Student: How does the starting design sit on its target, a major tropism determinant N-terminal domain-containing protein?

Target: MAQIIQHRRDTKANWEQYDPVLAAGEVAVQTDTYQIKVGDGVKKWSELPFVSFGLLDNPEGYFETLSITGVVYDANNMPTEITFSNGSKALYTYDAATGLLTETDYTKEDGTTVFYKVQYTYDTNNLLTSVTRSYV

Starting binder: DVMERWIRELLERFPRDAGSAKEIVYDIIIVTPESFKKTLEKYNISALDLPLFKSLARVEPERVERIIEEFFKENQ

Tutor: Mostly through its fourth helix. There, the binder's Leu48, Pro51, Leu52 and Leu56 cover aromatic and aliphatic side chains of the target, while Lys54, Ser55 and Arg58 hydrogen-bond to the target's backbone. The binder's third helix adds Pro33 and Phe36 along one edge. All structures here, and all gains or losses in binding, come from prediction rather than measurement.

Student: What does S46A+L52Q do to the binder?

Tutor: It ranks far lower than the parent sequence, which is the best design so far, and has no reliable pose. Ser46 hydrogen-bonds to the target's Glu64, which alanine's side chain cannot do. Leu52 rests on the target's Leu101 and Tyr120, where a polar amide may fit poorly. Either change could be responsible.

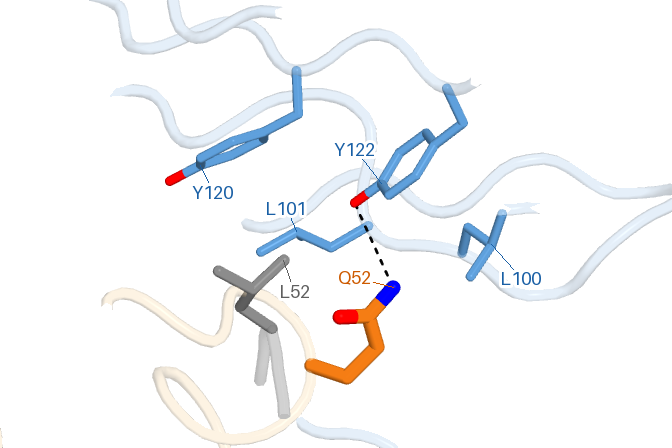
L52Q near the target's Leu101 and Tyr120, with the old side chain gray, the new one orange and target residues blue. Here and below, any dashes link polar atoms that lie close in one sampled model; the text counts only contacts that most of the models share.

Student: And L48V+L52Q+V59N?

Tutor: This also ranks far lower, with no dependable placement. Leu48 normally touches the target's Phe63, Glu64 and Phe84, and Val59 its Leu100 and Asn126. Along with Leu52, these hydrophobic side chains all become smaller or more polar.

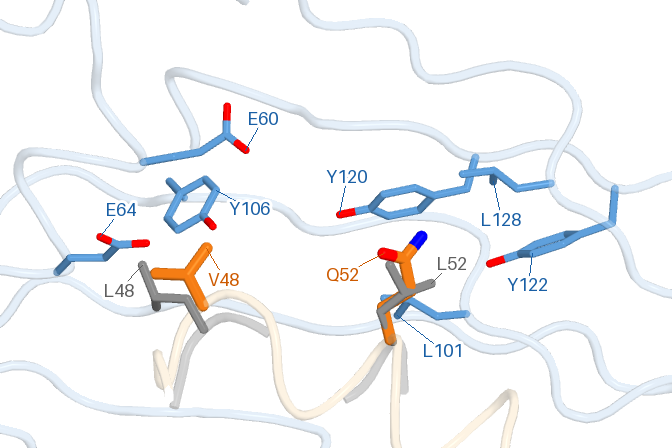
L48V+L52Q with the target's Glu64, Leu101 and Tyr120.

Student: What about just L48V+V59N?

Tutor: It ranks lower, though less severely. Val48 no longer reaches the target's Phe84, Asn59 keeps Leu100 but loses Asn126, and the binder's Leu56 loses its packing. The previous trial differs only by L52Q, so that change accounts for its extra drop.

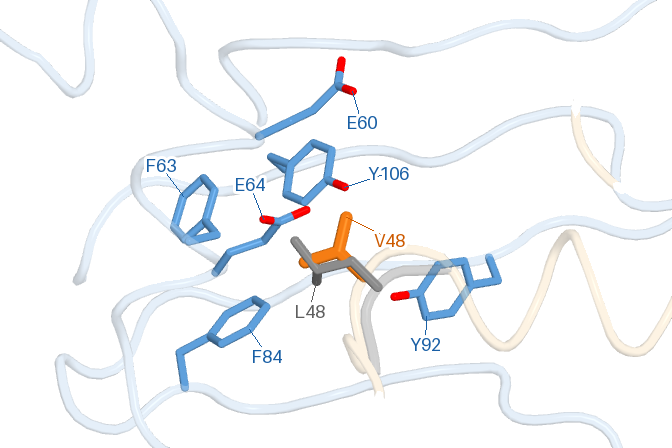
L48V beside the target's Phe63, Glu64 and Phe84.

Student: How does S46A+L48V+L52Q fare?

Tutor: Far lower in rank, and its position is uncertain. Shortening Leu48 does not rescue the pair from the first trial, which still gives up the hydroxyl facing the target's Glu64 and the leucine against its Leu101.

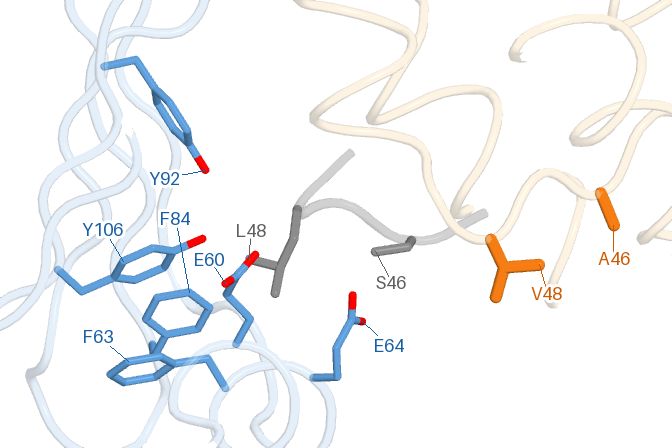
L48V+S46A laid onto the earlier design's pose, near the target's Glu64 and Phe84.

Student: Suppose the change is V31A+L56E.

Tutor: The variant ranks far lower and finds no clear pose. Val31 only grazes the target's Tyr73, whereas Leu56 lies against its Leu100 and Tyr122. Putting a charge on that oily surface is the likelier problem, though the pair is not separated.

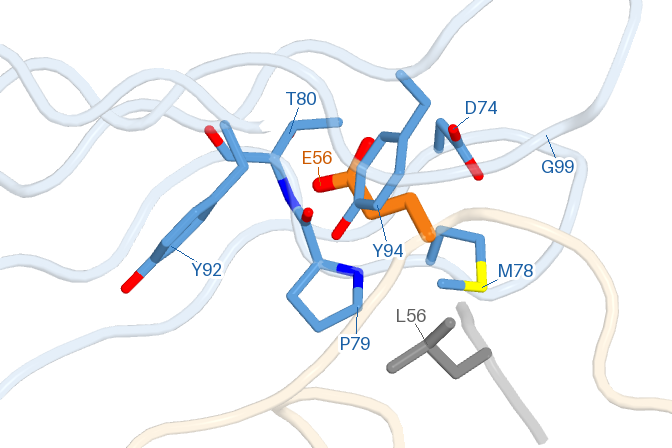
L56E laid onto the earlier design's pose, with the target's Met78, Pro79 and Tyr94.

Student: What happens with S55Y+R63Y?

Tutor: The ranking falls far lower, without a trustworthy pose. Ser55 nestles among the target's Tyr94, Leu100 and Leu101, hydrogen-bonding to the Leu101 backbone, so a ring may not fit. The binder's Arg63, which leans on the target's Leu127, could matter too.

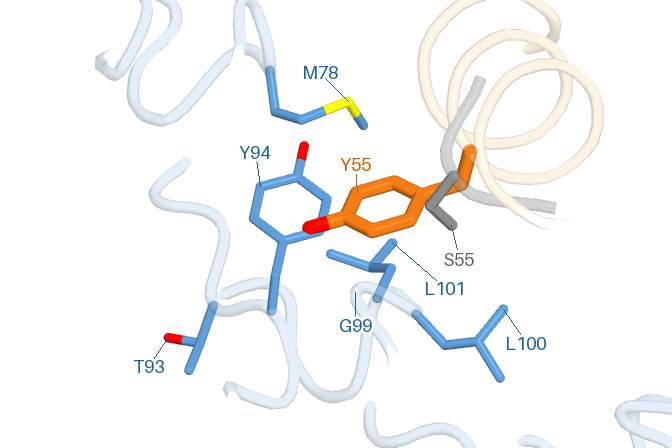
S55Y laid onto the earlier design's pose, among the target's Tyr94, Leu100 and Leu101.

Student: And V2I+A47L?

Tutor: That ranks far lower. Ile2 keeps valine's contact with the target's Leu128, and Leu47 adds Ile82 to alanine's contact with Ile68. However, the binder's Phe36 loses the target's Ile68 and Val71, and the binder's Glu60 stops packing on Asn126. The extra bulk may wedge neighboring surfaces apart.

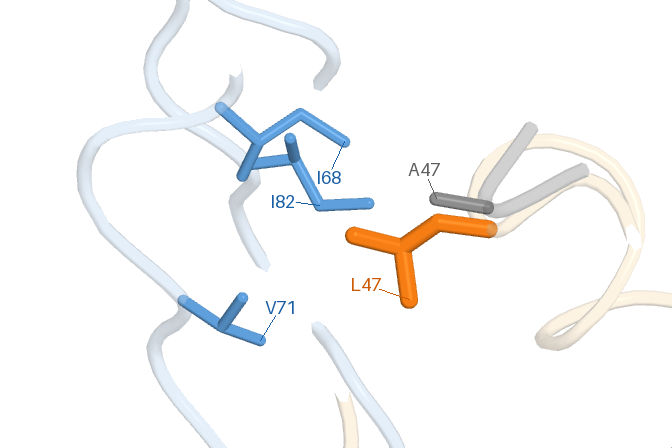
A47L with the target's Ile68, Val71 and Ile82.

Student: Where does P33G+F36Q+P51V land?

Tutor: It ranks far lower, with no convincing arrangement. In the parent sequence, Pro33 meets the target's Tyr73, Phe36 its Ile68 and Val71, and Pro51 its Pro79 and Tyr92. Replacing these rings could cost both packing and backbone shape.

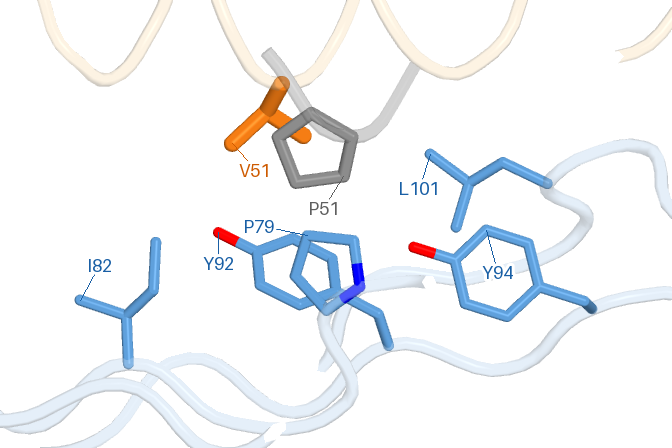
P51V laid onto the earlier design's pose, near the target's Pro79 and Tyr92.

Student: What about F36Y+P51L?

Tutor: Again the rank is far lower and the pose unresolved. Tyrosine adds a hydroxyl to a ring facing the target's Ile68 and Val71, while leucine may crowd its Pro79 and Tyr92. The changes come together, so neither can be singled out.

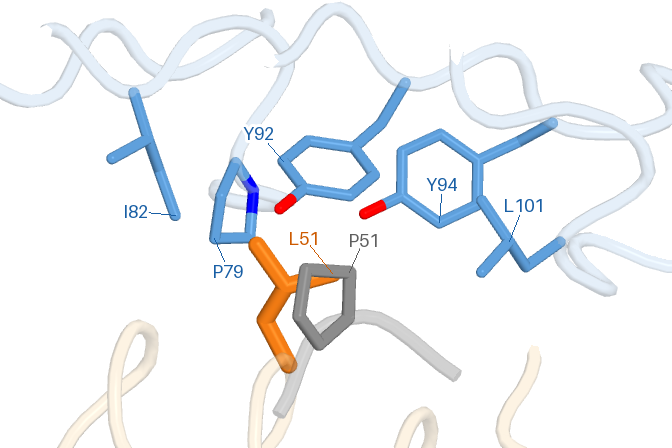
P51L with the target's Pro79, Ile82 and Tyr92.

Student: How does F36W+L48R+L56H do?

Tutor: It ranks far lower and cannot be placed reliably. Arg48 could in principle pair with the target's Glu64, but it also brings charge toward Phe63 and Phe84. Trp36 enlarges one hydrophobic contact and His56 makes another more polar, so several explanations are plausible.

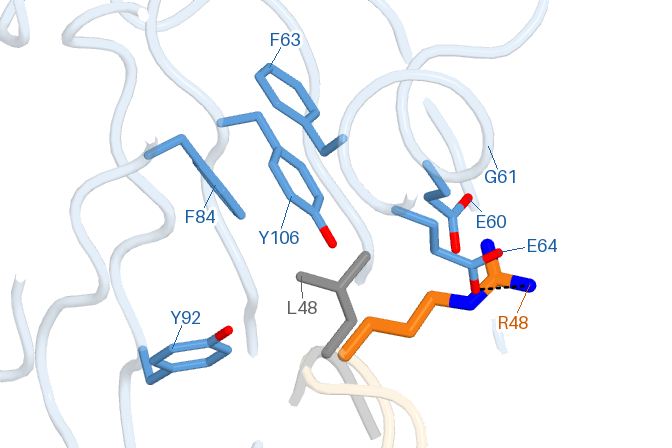
L48R beside the target's Phe63, Glu64 and Phe84.

Student: And A47L+L48I+L52M?

Tutor: Far lower in rank, with no settled pose. All these side chains stay hydrophobic, which suggests that shape also matters against the target's Ile68, Phe84 and Leu101. A47L appears in an earlier large drop too, though never alone.

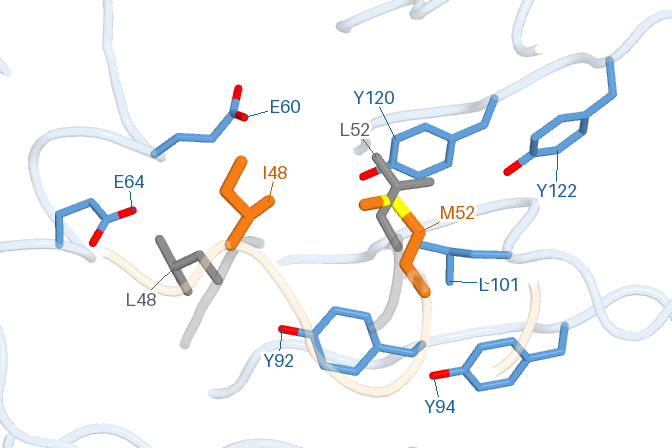
L48I+L52M laid onto the earlier design's pose, with the target's Glu64, Leu101 and Tyr120.

Student: What comes of L48V+L52Q+R63E?

Tutor: This one ranks far lower, and its placement is doubtful. R63E reverses the charge beside the target's Leu127, but its effect is hidden, because the other variants with L48V+L52Q drop far without it.

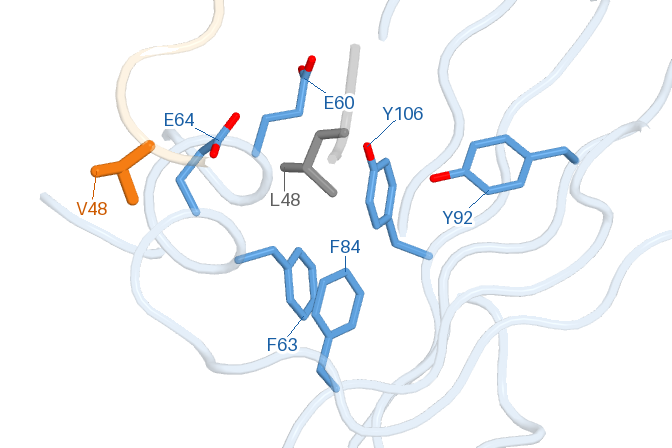
L48V laid onto the earlier design's pose, near the target's Phe63 and Phe84.

Student: What about K37E+V59N+E60N?

Tutor: It ranks higher and becomes the parent sequence. Asn59 keeps valine's packing on the target's Leu100 and Asn126, and adds hydrogen bonds to Asn126 and the Thr98 backbone. The binder's Asn60 gives up glutamate's bond to Asn126, and position 37 has no lasting contact either way. The binder's Phe36 and Lys54 also lose some packing.

An amide plausibly suits these polar target loops. Still, Asn59 lacks those bonds in the lower-ranking L48V+V59N, so its value may depend on its neighbors.

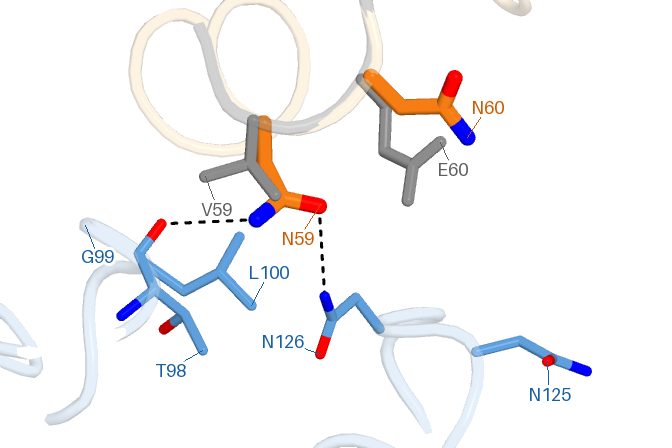
V59N+E60N with the target's Thr98, Leu100 and Asn126.

Student: From there, what does D49N+S55V+N59V do?

Tutor: It ranks far lower than the new parent sequence, leaving no credible pose. D49N removes a negative charge near the target's Glu64, which should ease repulsion. But the valines remove Ser55's hydroxyl, near the target's Leu101 backbone, and Asn59's amide, near its Thr98 and Asn126. Those losses may outweigh any relief.

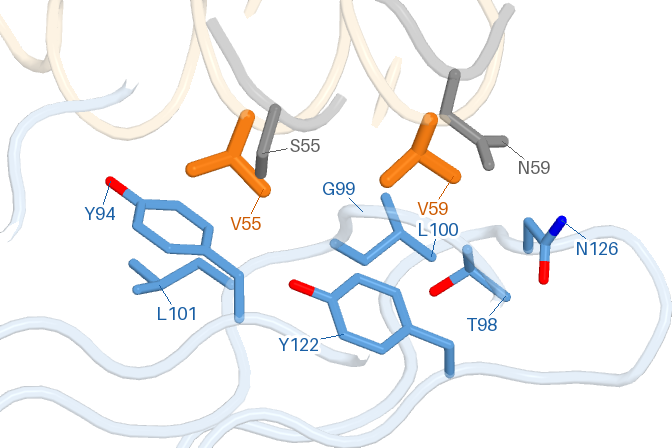
N59V+S55V laid onto the earlier design's pose, with the target's Thr98, Leu101 and Asn126.

Student: And L48V+L52Q on this parent sequence?

Tutor: The result ranks far lower. Val48 keeps only the target's Phe84, and the binder's Asn59 loses Asn126. Gln52 still touches the target's Leu101 and Tyr120 and even hydrogen-bonds to Tyr122. That bond probably fails to repay the cost of moving an amide out of water.

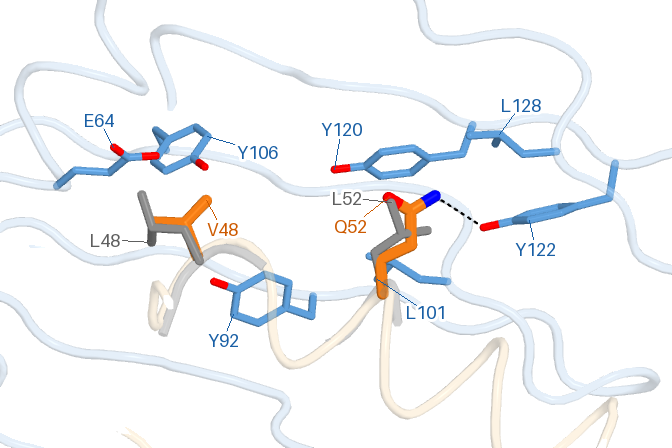
L48V+L52Q with the target's Leu101, Tyr120 and Tyr122.

Student: How does R5E+L48V turn out?

Tutor: It ranks far higher and takes over as the parent sequence. Position 5 has no steady target contact before or after, and Val48 keeps the target's Phe84 while releasing Phe63 and Glu64. The binder's first helix gains contacts: Val2 reaches the target's Thr129, and Met3 its Leu127 and Leu128. Meanwhile, the binder's Ser46 and Asn59 lose their hydrogen bonds to Glu64 and Asn126, and its Leu56 leaves Tyr122.

The binder may be settling differently, but the contacts do not fully explain the gain, and neither change is isolated.

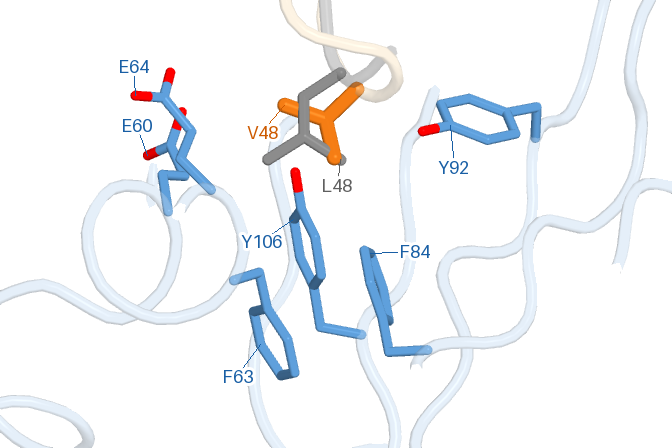
L48V near the target's Phe63, Glu64 and Phe84.

Student: Which design is best overall?

Tutor: The one carrying R5E+K37E+L48V+V59N+E60N. It ranks far higher than the start, and its predicted interface is confident, including a salt bridge from the binder's Arg13 to the target's Glu64.

Final binder: DVMEEWIRELLERFPRDAGSAKEIVYDIIIVTPESFEKTLEKYNISAVDLPLFKSLARNNPERVERIIEEFFKENQ

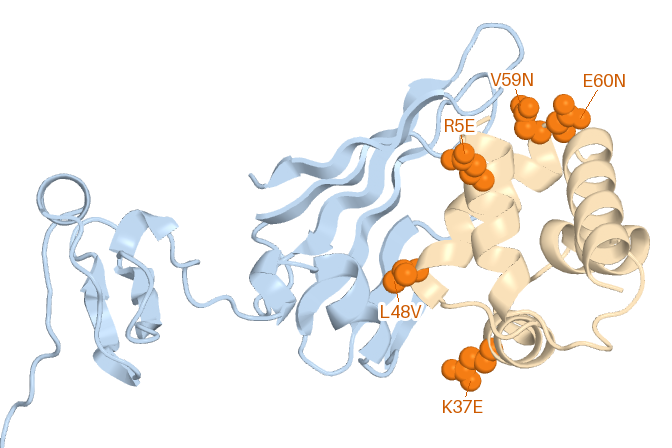
The whole final complex, with the target pale blue, the binder pale orange and side chains that differ from the start as orange spheres.

Student: So what does this target want from a binder?

Tutor: The predictions favor a helix with closely fitted hydrophobic side chains: Leu52 on the target's Leu101 and Tyr120, Pro51 on its Pro79 and Tyr92, small Ala47 on its Ile68, and Val48, in the final combination, on its Phe84. Binder residues Lys54, Ser55, Arg58 and Asn59 supply hydrogen bonds to the target's backbone at Asn77, Leu101, Asn76 and Thr98, respectively. At the edges, the binder's Pro33 and Phe36 cover the target's Tyr73, while its Val2 and Met3 cover the target's Leu128.

The clearest thing to avoid is glutamine at binder position 52. The predictions also disfavor variants with more bulk at 47 or 55, polar or charged residues at 56, or replacements for Phe36 and Pro51, though those changes always come with others, so each warning is tentative.